# Mutating a nanobody against an ester cyclase

The target was an ester cyclase from the Terrabacteria group: MPDTELERNKAVVRRMVDEVLNEGRLDAIDELYAPALAAGARRWIAPFRASFPDMHMDVVDLIAEGDKVVGRFTCSGTHLGEWLRDAPTGRRFEKVDEVYIFRLRAGRIIHAWGIEDTLGRLEQLGLR

The starting nanobody, numbered sequentially along its chain, was: QVQLVESGGGLVQAGDSLRLSCAASGLTGTITVVGWFRQAPGREREFVASIAVDTDTTYGTDSVKGRFAISRDNAKNTMYLQMNSLKPEDTAVYYCAAVIKSSSGINTLYWGQGTQVTVSS

Backbone model:
């Protein structure tokens, strides 16, 4: 049954990208994340969207195995709010790489780990 | 096609007030953020102020804090920048900007053509 469950797990991650990150439907967090992670997800996502309100995450790759989904993403946005103590510059970053490993149980994200190219984002915004 | 048109610029004296307007037309989506930027001669365009539509949360750059206020009229798709206690260093071309979310969910930043504000000492 791995193919069907793997596809369902990838669909959860794709919904998180599309609905929460790109469309700003923060209430969808309660559908897509385990309750233990929901508050943390809001604490991370809501301020980022306030800093970059036109943010867009592209899914480059989704790879599923077992209870895990690995996502390779690129993120773009315009610096229109405070971020990392820097006042908004109005500059745009494009295609900043992000990689995350999610674990899922019963159609919900129960763990996330990831790396983002924050230095690249800072350089594009003229902040480094 | 989306158009943003600024108005209300002009020549004023230091200490004066001025109100800029930005009218949006041709919308094929939902405005989610509106803002003002400015560009002085020989300088890069810099952020002035913005407002997030869904929360009415405002941001402003430090150099204008307490002097400039951003607001909007939802019924008219019009945004305003009230500029008080103007200084010569506020002299710039002021640009309106808006983030518009399309029906397909894509957010795009649009720019106006700008209005000149000149503050003489």
């Amino acid at each position: 049954m791995p193919d069907t469950e793997l596809e369902r797990n990838k669909a959860v991650v794709r919904r998180m990208v599309d609905e929460v990150l790109n469309e700003g439907r923060l209430d969808a967090i309660d559908e897509l994340y385990a309750p233990a992670l929901a508050a943390g997800a809001r604490r991370w996502i809501a301020p980022f969207r306030a800093s970059f309100p036109d943010m867009h995450m592209d899914v480059v790759d989704l790879i599923a195995e077992g209870d895990k989904v690995v996502g390779r993403f690129t993120c773009s946005g315009t610096h229109l709010g405070e971020w990392l103590r820097d006042a908004p510059t109005g500059r745009r970053f494009e295609k900043v790489d992000e990689v995350y490993i999610f674990r899922l149980r019963a159609g919900r994200i129960i763990h996330a780990w990831g790396i983002e190219d924050t230095l690249g984002r800072l350089e594009q915004l003229g902040l480094r | 096609q989306v158009q943003l048109v600024e108005s209300g610029g002009g020549l004023v004296q230091a200490g004066d007030s001025l109100r800029l307007s930005c009218a949006a037309s041709g919308l094929t989506g939902t405005i989610t953020v509106v803002g003002w930027f400015r560009q002085a001669p020989g300088r890069e365009r810099e952020f002035v102020a913005s407002i997030a539509v869904d929360t009415d949360t405002t941001y402003g750059t430090d150099s204008v804090k307490g002097r400039f206020a951003i607001s909007r009229d939802n019924a008219k798709n019009t945004m305003y920048l009230q500029m008080n206690s103007l200084k010569p260093e506020d002299t710039a071309v002021y640009y309106c900007a808006a983030v518009i979310k399309s029906s397909s969910g894509i957010n795009t930043l649009y720019w106006g053509q700008g209005t000149q504000v000149t503050v003489s000492s």

Every structure and binding outcome described here came from computation rather than experiment.

## S50D

S50D, in the nanobody's CDR2, was predicted to hurt binding. It exchanged a small hydroxyl for a negative charge, but neither the starting design nor the mutant could be placed reliably on the target, so no contacts explained the loss. The starting design remained the baseline.

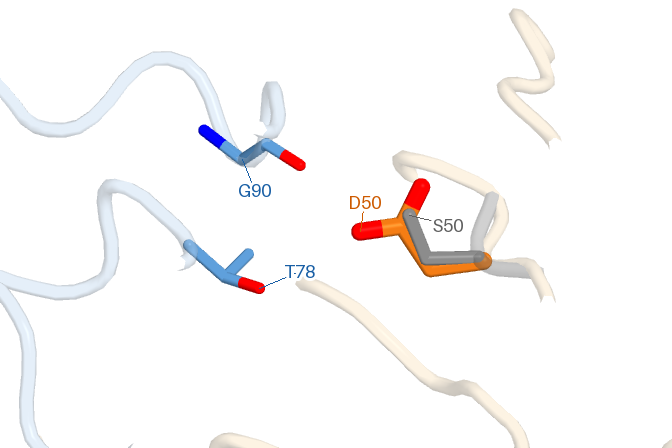
S50D near target T78 and G90, with the old binder laid onto the new pose, the old side chain in gray, the new one in orange and target residues in blue. Dashes in these pictures mark polar contacts in a single prediction; the text goes by what most predictions agree on, which may be fewer bonds.

## N107H

The CDR3 mutant N107H was built from the starting design and was by far the stronger predicted binder. The nanobody now settled into a defined pose. H107 hydrogen-bonded to target R49 and the backbone of target N22, and packed against target E23 and D54. An imidazole can both donate and accept hydrogen bonds while offering a flat packing surface, which probably suited this patch of mixed charge. N107H became the baseline.

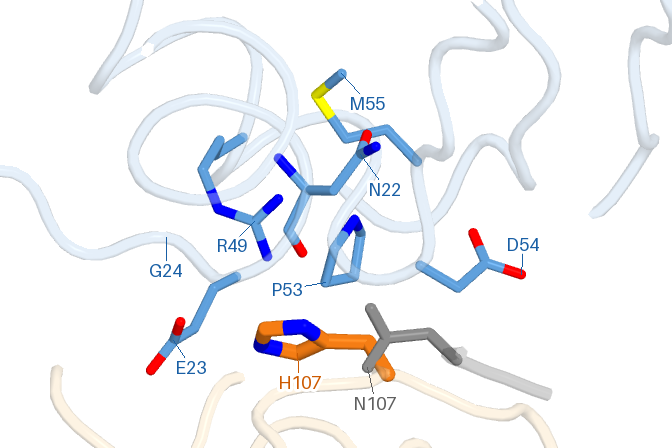
N107H among target N22, E23, R49 and D54.

## V99R

With V99R in CDR3, the nanobody was expected to bind far less avidly than the baseline. V99 had rested against P53 and D54 in a target loop, whereas the arginine mutant had no dependable pose. The nearby aspartate might seem a natural partner, but a long, charged side chain probably could not reproduce valine's compact fit against the proline ring.

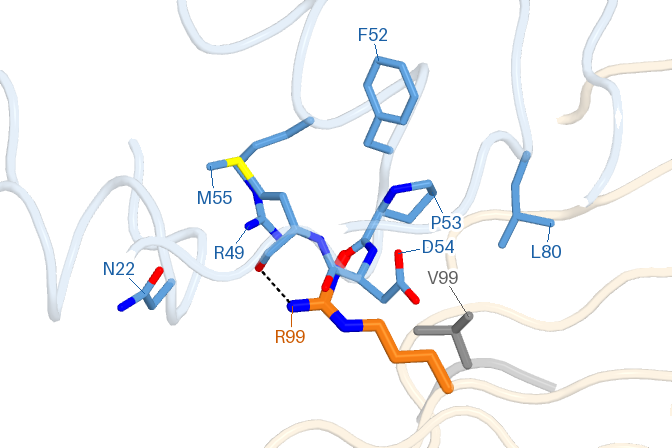
V99R beside target P53, D54 and L80.

## S103L

For S103L, also in CDR3, predicted affinity was similar to the baseline's. Neither serine nor leucine made a lasting contact with the target, so the added hydrophobic surface apparently had nothing to cover. Serine was retained.

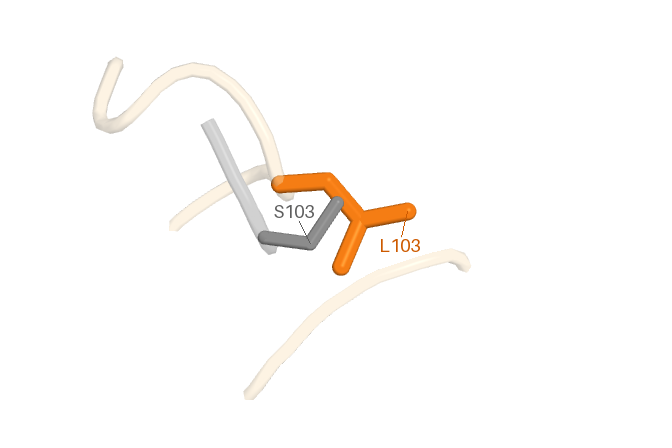
S103L, with no target residue close enough to draw.

## H107R

Set against the baseline, H107R was a much weaker binder in the model. Histidine had tied together target N22, E23, R49 and D54, and with arginine the docking became uncertain. Arginine could in principle pair with the acidic residues, but its extra length and a charge close to target R49 may have outweighed that.

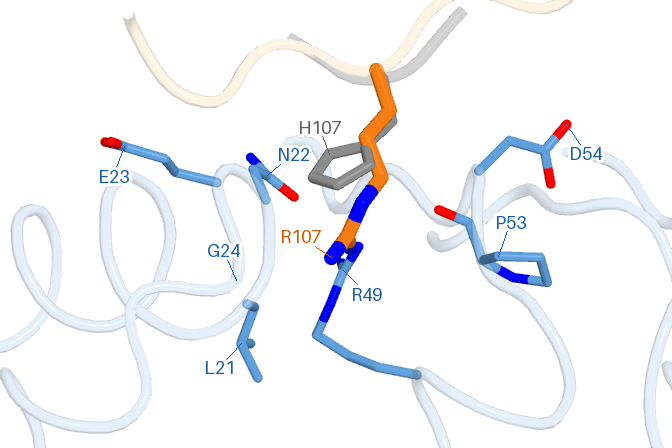
H107R laid onto the baseline pose, near target N22, E23, R49 and D54.

## H107E

H107E was predicted to hurt binding badly. Again, histidine's network gave way to an unresolved interface. Glutamate might complement target R49, but it would also face target E23 and D54. With both charges disfavored, the site seemed to prefer a compact polar group that could stay neutral.

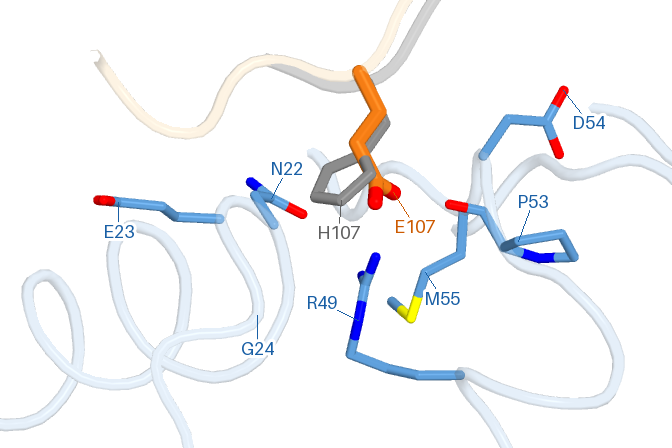
H107E superimposed on the baseline pose, beside target E23, R49 and D54.

## S102R

The CDR3 mutant S102R, made from the baseline, was the stronger predicted binder of the two. Neither side chain touched the target consistently, so direct contacts did not explain the gain. An effect on loop conformation or longer-range electrostatics was possible. The baseline became S102R/N107H.

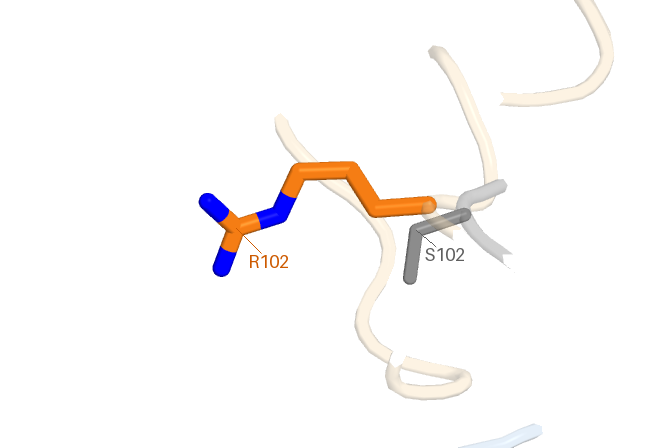
S102R, with no target residue within drawing distance.

## S50R

The nanobody carrying S50R was expected to bind much less avidly than the new baseline. S50 had only grazed target L80, whereas R50 packed against it and hydrogen-bonded to the backbones of target A50 and L80.

However, the pose shifted. Nanobody F37 gained packing against target T89, but V99 lost its contact with target P53, and H107 lost both its hydrogen bond to the target N22 backbone and its packing against target E23. Accommodating arginine apparently cost more in CDR3 than its own bonds repaid.

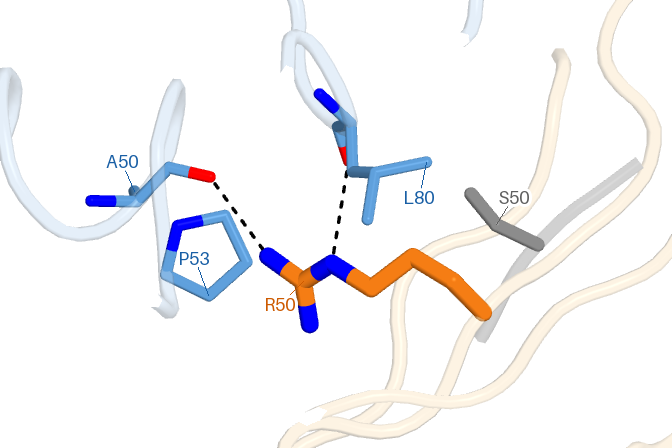
S50R with target A50, P53 and L80.

## L109Y

For the CDR3 mutation L109Y, computed affinity was far below the baseline's. L109 had lain against T78 on a target strand, and the mutant found no convincing orientation. The larger, rigid ring probably fitted poorly where a branched aliphatic side chain had sat.

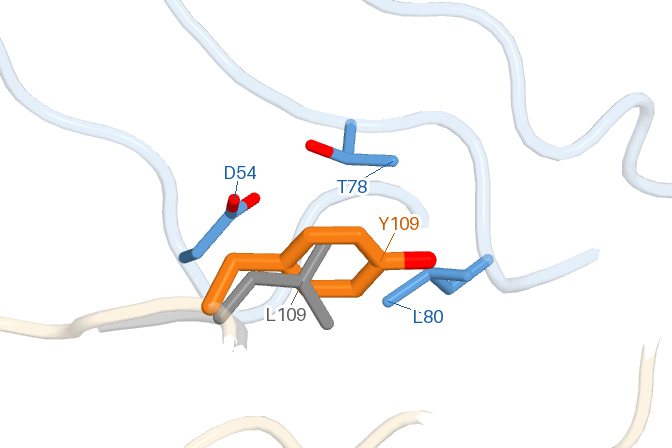
L109Y laid onto the baseline pose, near target D54, T78 and L80.

## H107N

Compared with the baseline, the reversion H107N was a weaker predicted binder. Asparagine still packed against target D54 and hydrogen-bonded to the backbone of target P53, but it lacked histidine's contacts with target N22, E23 and R49. Reaching those helical residues was probably histidine's advantage. This mutant differed from the start only by S102R yet had a defined pose, suggesting that R102 helped independently of H107.

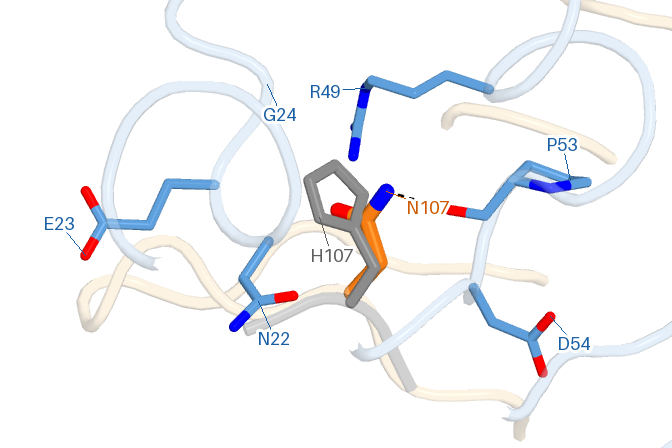
H107N among target N22, E23, R49, P53 and D54.

## S104Y

S104Y, in CDR3, hurt predicted binding severely. Tyrosine, like serine, merely brushed target E23, but nanobody K101 lost its hydrogen bond to that residue's backbone. The bulky ring may have disturbed the loop enough to break a neighbor's bond while adding nothing itself.

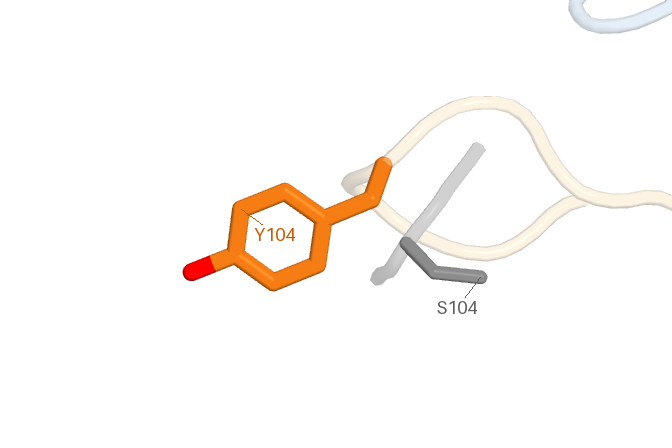
S104Y, with no target residue near enough to show.

## G105S

G105S was introduced into the baseline's CDR3 and gave much the weaker predicted binder. G105 had lightly touched target N22 and E23, and with serine no reliable complex emerged. Glycine permits close approach and unusual backbone angles, and either property could have mattered here.

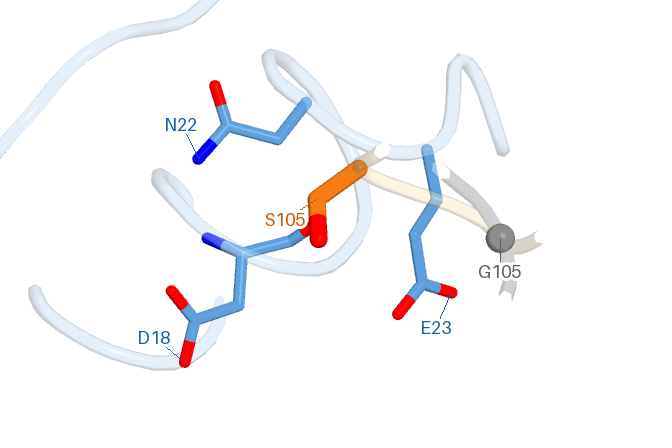
G105S overlaid on the baseline pose, near target D18, N22 and E23.

## V99L

With V99L, the nanobody was expected to bind far less avidly than the baseline. Valine's packing against target P53 and D54 gave way to an uncertain pose. Hydrophobicity alone therefore seemed insufficient: leucine is longer and branches one carbon farther out, which may have spoiled a close fit.

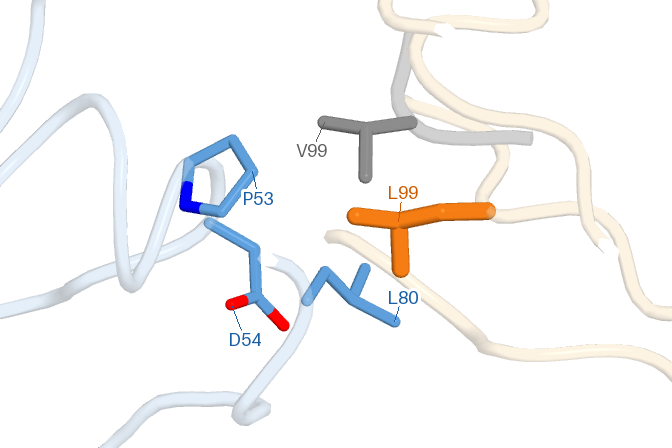
V99L next to target P53, D54 and L80.

## S104T

The modelled affinity of S104T was about the same as the baseline's. Threonine kept serine's glancing contact with target E23. Taken with S104Y, this suggested room for an extra methyl group but not an aromatic ring. Serine stayed.

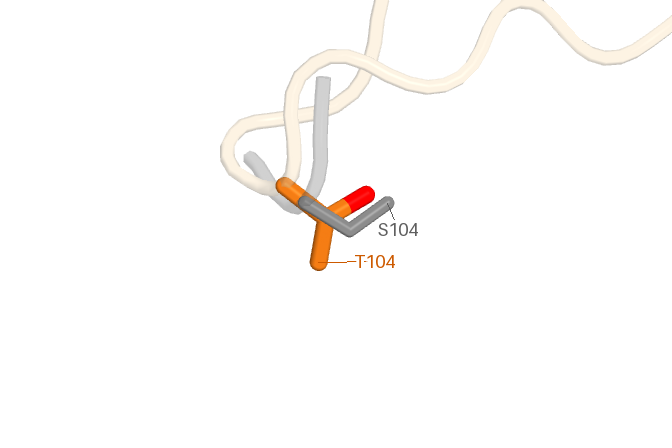
S104T, with no target residue close enough to appear.

## V99H

Set against the baseline, V99H was a far weaker predicted binder. The mutant could not be docked with confidence, whereas valine had sat against target P53 and D54. Arginine, leucine and histidine differ chemically but are all larger than valine, so limited space was the simplest common explanation.

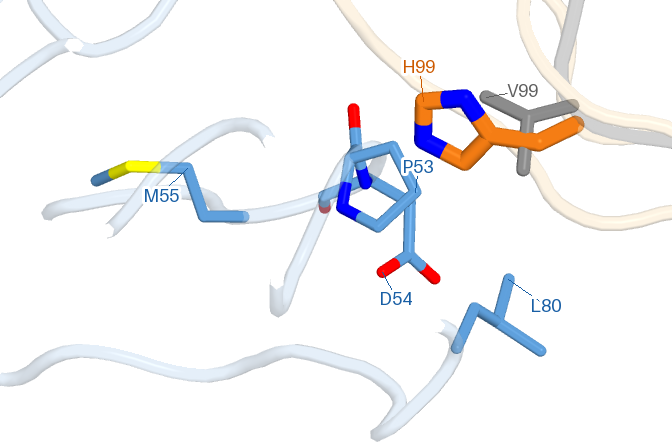
V99H laid onto the baseline pose, beside target P53, D54, M55 and L80.

## G105P

G105P was computed to hurt binding greatly. Glycine had skimmed target N22 and E23, and proline left the binding mode undefined. Proline adds bulk, restricts the backbone and removes its amide hydrogen. Since even serine was poorly tolerated, the loop probably needed glycine's small size or flexibility.

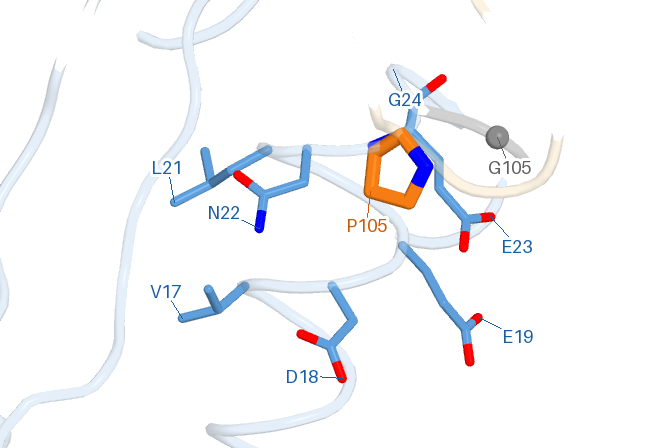
G105P superimposed on the baseline pose, near target D18, N22, E23 and G24.

## V33Y

The CDR1 mutant V33Y, built from the baseline, was much the stronger predicted binder. Valine had packed only against target P53. Tyrosine kept that contact, reached across to pack against target L80 and hydrogen-bonded to its backbone. Nanobody L109 also gained packing against target L80. The ring probably bridged two nonpolar side chains while the hydroxyl anchored it to the main chain. V33Y was kept.

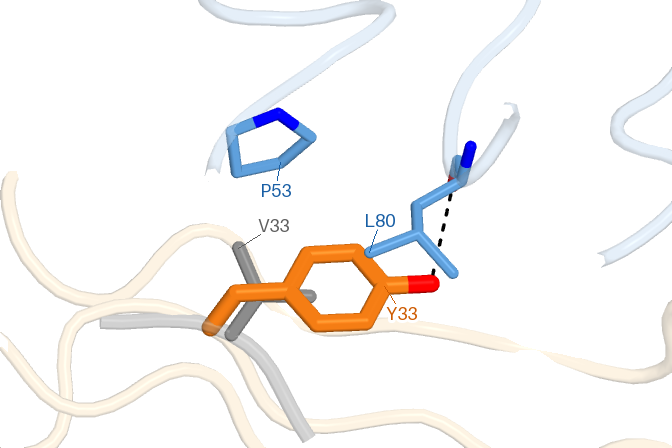
V33Y with target P53 and L80.

## V33Y/S102R/N107H

The best design combined V33Y/S102R/N107H. It had a confidently modelled interface and was predicted to bind far better than the start.

Its sequence was: QVQLVESGGGLVQAGDSLRLSCAASGLTGTITYVGWFRQAPGREREFVASIAVDTDTTYGTDSVKGRFAISRDNAKNTMYLQMNSLKPEDTAVYYCAAVIKRSSGIHTLYWGQGTQVTVSS

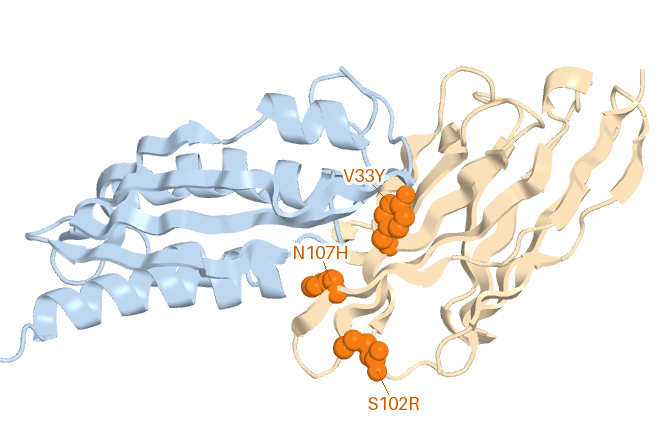
The whole final complex, with the target in pale blue, the nanobody in pale orange and the side chains of V33Y/S102R/N107H as orange spheres.

## What the target wanted from a binder

The predictions favored histidine at nanobody position 107, linking target N22, E23, R49 and D54, and tyrosine at 33, spanning target P53 and L80 with a ring and a hydrogen bond. They also favored compact valine at 99 against target P53 and D54, leucine at 109 against target D54, T78 and L80, and glycine at 105. A small residue at 104 seemed to preserve the bond from K101 to the target E23 backbone, while arginine at 102 helped without a steady contact.

The rest of the modelled interface was not probed by mutation. Nanobody F37, F47 and W111 in the framework, with Y59 in CDR2, laid aromatic rings over target L80, E82 and P88 through G90, and nanobody E44 formed a salt bridge with target R91.

The predictions argued against larger residues at 99 and 105, tyrosine at 104 or 109, and charged replacements at 50 or 107. Added bulk was favored where it extended an existing contact, as at 33, and disfavored where it loosened CDR3's hold on the target, as at 50.